# Reading an antibody interface with a DUF2249 protein

The starting design was an antibody Fv, a pair of heavy-chain (HC) and light-chain (LC) variable domains, modelled against a DUF2249 domain-containing protein from the Terrabacteria group. All structures and binding effects here were computed, not measured.

Target sequence, possibly one domain of the protein: MLAAPTGLVLDIRGLTPAMRRPVVFAVVDKMLELDCMDSIVVICDHDPSGLGYQLDLRRESRGRFEFDCDQRLDGAWVALIRRKI

Starting design: VH: QVQLQQSGPRLVRPSQTLSLTCAISGDSVTNSYAYWSWIRQSPSRGLEWLGRTWYYSKWSNDYAVSVKSRITVNPDTSRNQFTLQLNSVTPEDTALYYCARVGLYTDDDDDELKEYWGQGTLVTVSS VL: QSALTQPASVSGSPGQSITISCTGTSSDIRRGLVVNWYQQHPDKAPKVLLYENSWRPSGVSSRFSGSKSGNTASLTISGLQAEDQADYHCSSWKSNMVVVFGGGTKLTVL

Numbering runs sequentially along each chain. Antibody residues carry HC or LC, and residues without a chain label belong to the target.

The Fv sat across a target helix and the loop following it. The light chain gathered around helical Tyr53, with salt bridges from LC Glu52 to Arg21 and from LC Lys68 to Asp47. The heavy chain covered Leu57 and the loop residues Arg59 and Arg62. Each variant was made from, and compared with, the best design so far.

## 1. LC p.Asn36Met

LC p.Asn36Met, in CDR-L1, was predicted to bind worse. The asparagine had hydrogen-bonded to Tyr53, and the variant could not be placed reliably. Methionine is longer and lacks the amide, so it probably could not replace that bond.

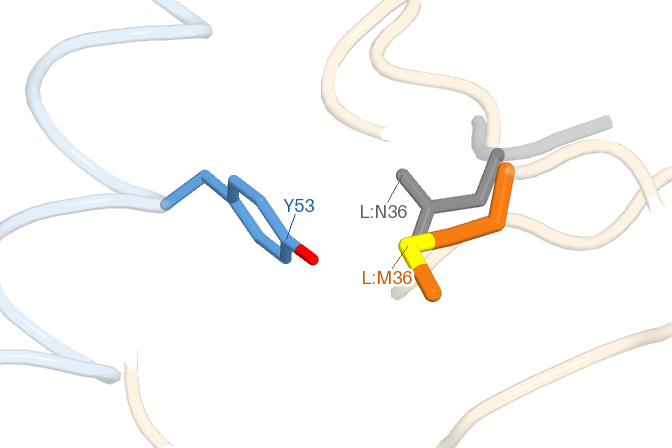
LC p.Asn36Met beside Tyr53, with the old side chain in gray, the new one in orange and the target residue in blue. In every panel, a dashed line is a polar contact in that particular model; the text follows the consensus of the predictions, so the two can differ.

## 2. LC p.Ile29Trp

Predicted affinity fell with LC p.Ile29Trp. This CDR-L1 isoleucine had no consistent target contact and the variant's pose was uncertain, so contacts did not explain the result. The bulky indole may have distorted the loop.

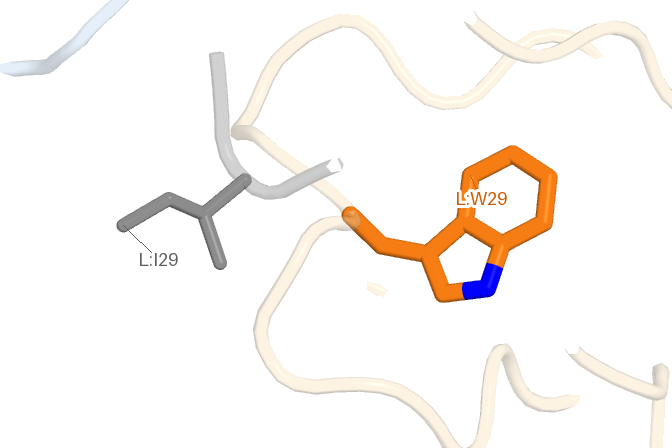
LC p.Ile29Trp laid onto the earlier design's pose, with no target residue close enough to draw.

## 3. HC p.Tyr33Ala and LC p.Met97Gly

Together, HC p.Tyr33Ala and LC p.Met97Gly made a better predicted binder. The CDR-H1 tyrosine had rested against Arg59 and hydrogen-bonded to it, whereas alanine made a backbone hydrogen bond to Arg62. Neither residue at LC 97, in CDR-L3, engaged the target steadily.

Elsewhere, HC Leu104 reached Arg58 and LC Arg31 bonded to the Gly52 backbone, while LC Trp93 lost its hydrogen bond to Asp56. Smaller side chains may have let the loops resettle, though neither substitution could be credited alone. Both were carried forward.

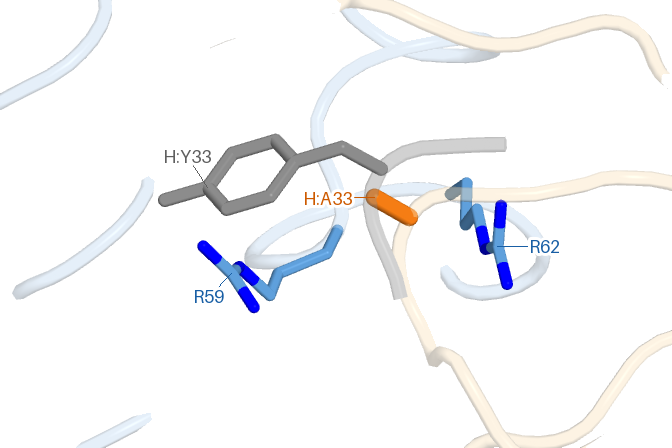
HC p.Tyr33Ala with target Arg59 and Arg62.

## 4. HC p.Leu113Val

The predicted effect of HC p.Leu113Val was negative. This CDR-H3 leucine had made a hydrophobic contact with Leu57. No dependable pose emerged for valine, which is shorter and may have failed to reach the helix.

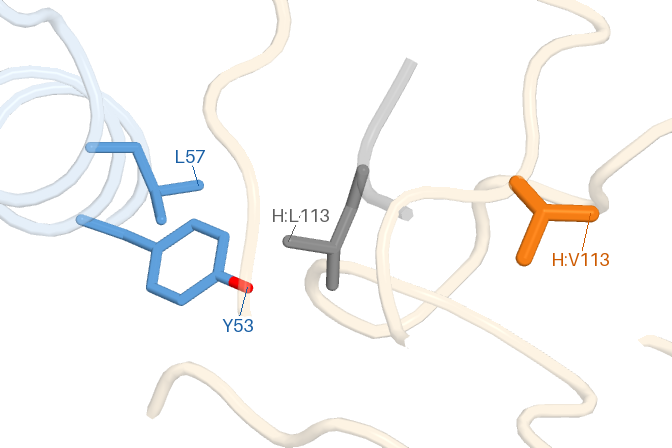
HC p.Leu113Val laid onto the earlier design's pose, near target Tyr53 and Leu57.

## 5. LC p.Arg30Asn and LC p.Glu52Gln

Predicted affinity fell sharply when LC p.Arg30Asn accompanied LC p.Glu52Gln. The CDR-L1 arginine had lain against Asp68, its backbone bonded to that of Cys69. The CDR-L2 glutamate had paired with Arg21, touched Gly50 and Tyr53, and hydrogen-bonded to Gln54. Both charges were removed and the pose was unresolved, so this variant could not apportion the loss.

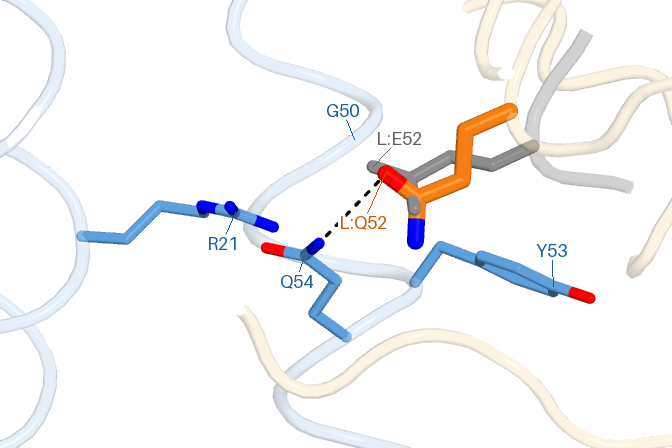
LC p.Glu52Gln with target Arg21, Gly50, Tyr53 and Gln54.

## 6. HC p.Leu104Trp and LC p.Arg31Ile

The variant carrying HC p.Leu104Trp and LC p.Arg31Ile was a far poorer predicted binder. The CDR-H3 leucine had nestled against Leu57 and Arg58, while the CDR-L1 arginine had bonded to the Gly52 backbone and formed a salt bridge with Asp56. Without a trustworthy pose, crowding by tryptophan and the loss of arginine's polar contacts both remained plausible causes.

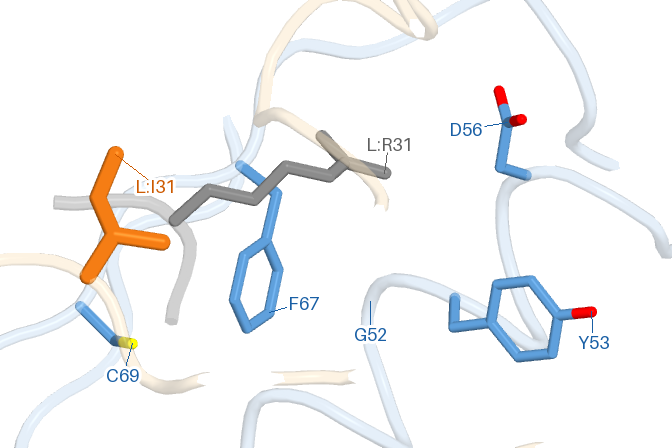
LC p.Arg31Ile with target Gly52, Tyr53, Asp56, Phe67 and Cys69.

## 7. HC p.Trp54Gly and HC p.Leu104Phe

Combining HC p.Trp54Gly with HC p.Leu104Phe was predicted to destabilize the complex greatly. The CDR-H2 tryptophan had covered Arg62 and Gly63, and the leucine had met Leu57 and Arg58. The variant found no convincing placement. Glycine removed a broad surface while phenylalanine added a rigid ring, and either could have been responsible.

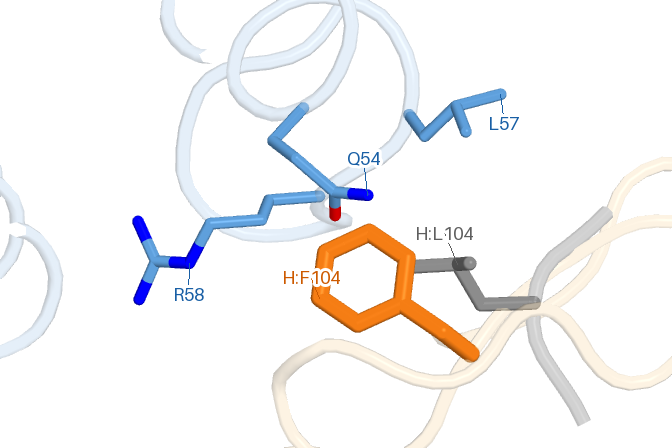
HC p.Leu104Phe with target Gln54, Leu57 and Arg58.

## 8. HC p.Leu113Val and LC p.Val34Thr

With HC p.Leu113Val and LC p.Val34Thr, the Fv was predicted to bind far worse. HC Leu113 had touched Leu57, and LC Val34, in CDR-L1, had sat against Ser49 and Tyr53. The new contacts could not be established. Because the drop exceeded that of variant 4, threonine probably added a cost, perhaps by putting a hydroxyl where a methyl had fitted.

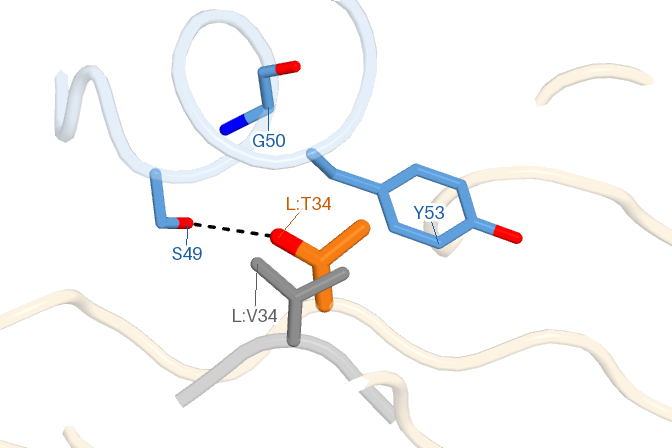
LC p.Val34Thr with target Ser49, Gly50 and Tyr53.

## 9. HC p.Trp54Tyr

HC p.Trp54Tyr gave a poorer predicted binder. The indole had spread over Arg62 and Gly63, and the tyrosine variant's position remained unclear. Aromatic character alone seemed insufficient, suggesting that tryptophan's larger face mattered.

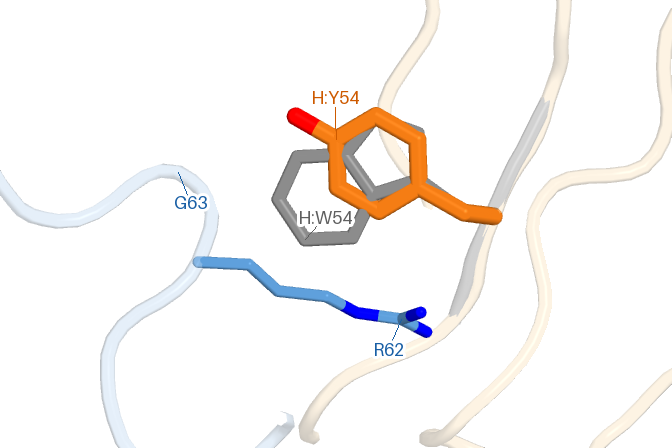
HC p.Trp54Tyr laid onto the earlier design's pose, beside target Arg62 and Gly63.

## 10. HC p.Tyr35Ile

Predicted affinity rose with HC p.Tyr35Ile, in CDR-H1. Isoleucine kept the tyrosine's contact with Arg62 but gave up its hydrogen bond to the Asp56 backbone. HC Tyr56 gained contact with Glu60, while HC Tyr55 lost a backbone hydrogen bond to Arg62 and HC Leu104 left Arg58. These exchanges did not clearly explain the gain, although a compact side chain may have fitted more easily. The substitution was kept.

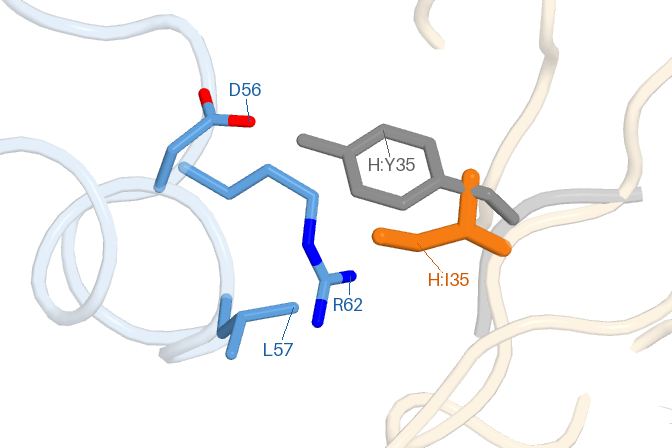
HC p.Tyr35Ile with target Asp56, Leu57 and Arg62.

## 11. LC p.Glu52Gln

On its own, LC p.Glu52Gln left predicted affinity about the same. Glutamine lost the salt bridge to Arg21, but still touched Gly50 and Tyr53, and both leaned on and hydrogen-bonded to Gln54. Shape and hydrogen bonding apparently mattered more than charge. This cast suspicion on LC p.Arg30Asn, or the combination, in variant 5, though the background differed. Glutamate stayed.

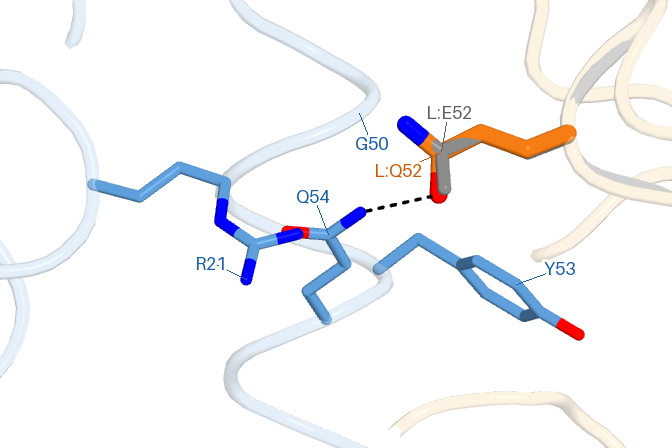
LC p.Glu52Gln among target Arg21, Gly50, Tyr53 and Gln54.

## 12. LC p.Trp93Leu

LC p.Trp93Leu was predicted to destabilize the complex. In the best design so far, this CDR-L3 tryptophan spanned Gly52, Tyr53, Asp56 and Phe67, and again hydrogen-bonded to Asp56. Leucine touched only Tyr53, in a different pose. In this background, the indole probably helped hold the Fv's orientation.

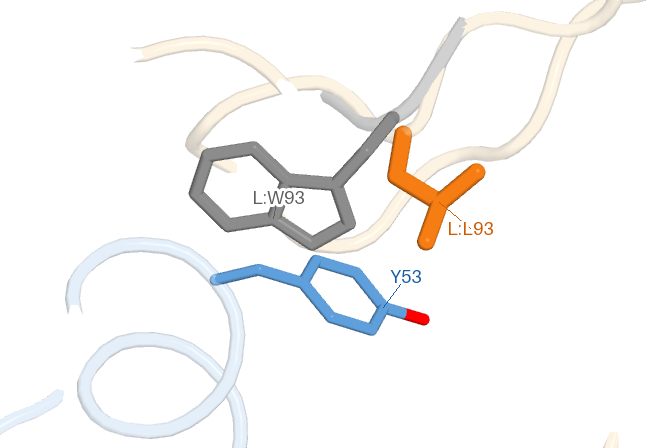
LC p.Trp93Leu beside target Tyr53, with the old binder laid onto the new pose.

## 13. HC p.Arg52Tyr

HC p.Arg52Tyr, in CDR-H2, had a negative predicted effect. Arginine had formed a salt bridge with Asp56. The Fv adopted another pose, with tyrosine against Leu57 and hydrogen-bonded to Arg62, and these contacts apparently did not make up for the arrangement they replaced.

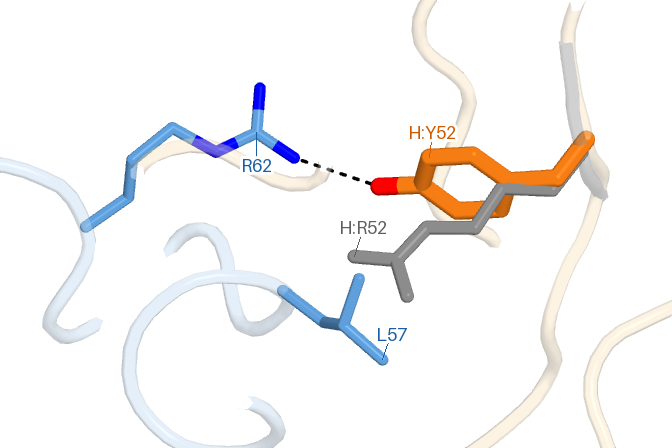
HC p.Arg52Tyr near target Leu57 and Arg62, with the old binder laid onto the new pose.

## 14. HC p.Ala34Gln and LC p.Trp55Lys

The pair HC p.Ala34Gln and LC p.Trp55Lys was predicted to stabilize the complex. In CDR-H1, glutamine only grazed Arg62, as alanine had. In CDR-L2, a tryptophan without lasting target contact became a lysine near Arg21, bringing like charges together. LC Arg30 also lost contact with Asp68. None of this explained the improvement or singled out either substitution. Both were carried forward.

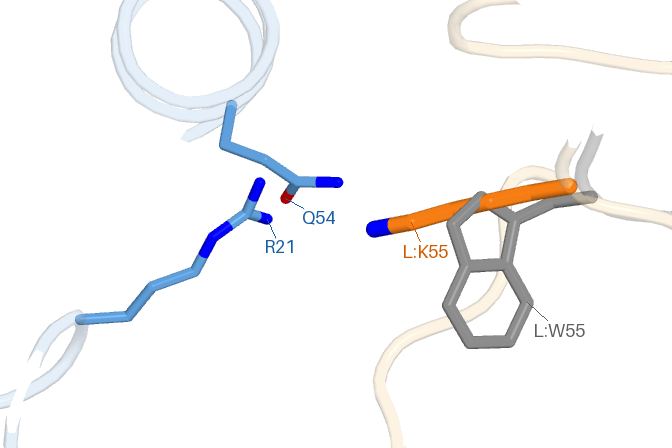
LC p.Trp55Lys with target Arg21 and Gln54.

## 15. HC p.Ala33Tyr and LC p.Trp93Leu

The predicted effect of HC p.Ala33Tyr with LC p.Trp93Leu was roughly neutral. Where alanine had merely brushed Arg59 and Arg62, tyrosine lay against Arg59, hydrogen-bonded to it and made a backbone bond to Arg62. Leucine met Asp56 and Leu57, giving up tryptophan's contacts with Gly52 and Tyr53 and its hydrogen bond to Asp56.

LC Arg31 gained bonds to Asp56 and the Gly52 backbone, and LC Asn36 settled against Tyr53. Meanwhile, HC Arg52 lost its salt bridge, HC Leu113 left Leu57, and LC Ser95 lost its bond to the Phe67 backbone. The restored tyrosine, or the changed background, may have offset the cost seen in variant 12. Neither substitution was kept.

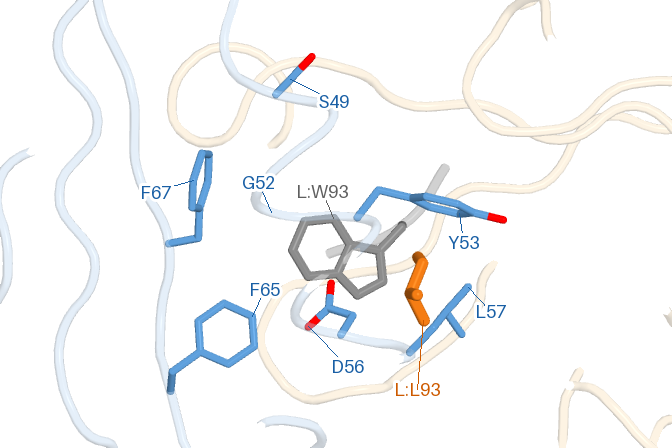
LC p.Trp93Leu with target Ser49, Gly52, Tyr53, Asp56, Leu57, Phe65 and Phe67.

## 16. HC p.Ser32Asp and LC p.Trp93Ile

The variant with HC p.Ser32Asp and LC p.Trp93Ile was predicted to bind worse. The CDR-H1 serine had hydrogen-bonded to Arg59 and made a backbone bond to Arg62. Aspartate held neither, despite its complementary charge, and isoleucine retained only Tyr53 among the tryptophan's partners.

The pose shifted: HC Arg52 left Asp56 and approached the like-charged Arg62, HC Ile35 lost Arg62, and HC Trp54 traded Gly63 for Leu57. Either substitution could have caused the movement.

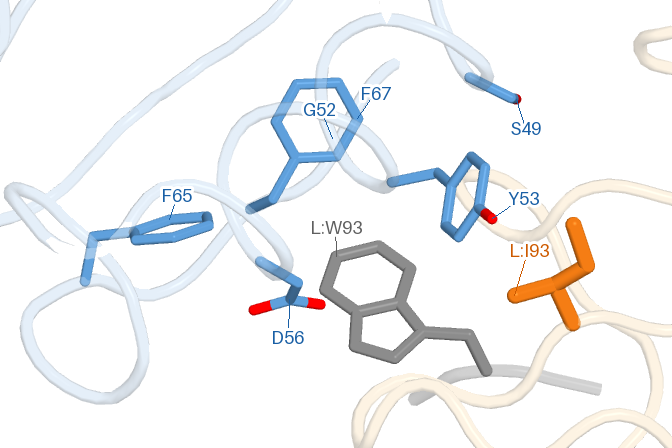
LC p.Trp93Ile with target Ser49, Gly52, Tyr53, Asp56, Phe65 and Phe67.

## The final design and what this target wants

Variant 14 was the best overall, carrying HC p.Tyr33Ala, HC p.Ala34Gln, HC p.Tyr35Ile, LC p.Trp55Lys and LC p.Met97Gly. It was predicted to bind far better than the start, with moderate confidence in its modelled interface.

Final design: VH: QVQLQQSGPRLVRPSQTLSLTCAISGDSVTNSAQIWSWIRQSPSRGLEWLGRTWYYSKWSNDYAVSVKSRITVNPDTSRNQFTLQLNSVTPEDTALYYCARVGLYTDDDDDELKEYWGQGTLVTVSS VL: QSALTQPASVSGSPGQSITISCTGTSSDIRRGLVVNWYQQHPDKAPKVLLYENSKRPSGVSSRFSGSKSGNTASLTISGLQAEDQADYHCSSWKSNGVVVFGGGTKLTVL

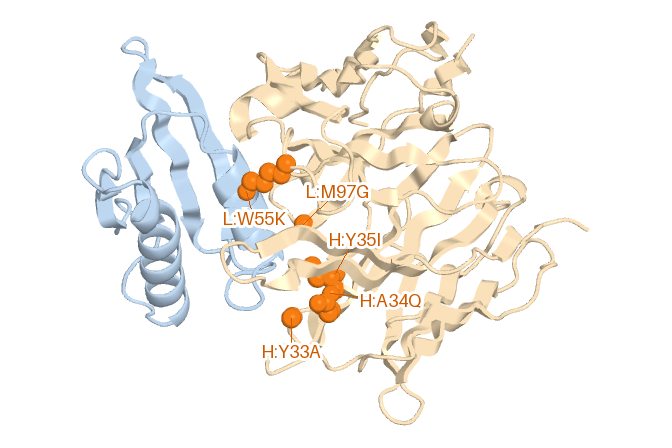
The final complex, with the target in pale blue, the binder in pale orange and side chains that differ from the start as orange spheres.

Along the target helix, the predictions favored nonpolar LC Val34 and hydrogen-bonding LC Asn36 at Tyr53, broad LC Trp93 across Tyr53 and Asp56, and positive HC Arg52 opposite Asp56. Leucines at HC 104 and HC 113 covered Leu57, and either glutamate or glutamine at LC 52 served Gln54. At the edges, LC Lys68 paired with Asp47 and LC Ser95 bonded to the Phe67 backbone.

On the loop from Arg59 to Gly63, they favored small, polar HC Ser32, compact, hydrophobic HC Ile35 and the large ring of HC Trp54, with HC Tyr56 alongside.

The predictions argued against shrinking HC Trp54 or HC Leu113, replacing LC Asn36 with methionine or HC Arg52 with tyrosine, and putting tryptophan at LC 29. Losing LC Trp93 was tolerated in only one combination. Aromatics at HC 104, threonine at LC 34, aspartate at HC 32 and removal of LC Arg30 or LC Arg31 also looked risky, although each was tried only alongside another substitution.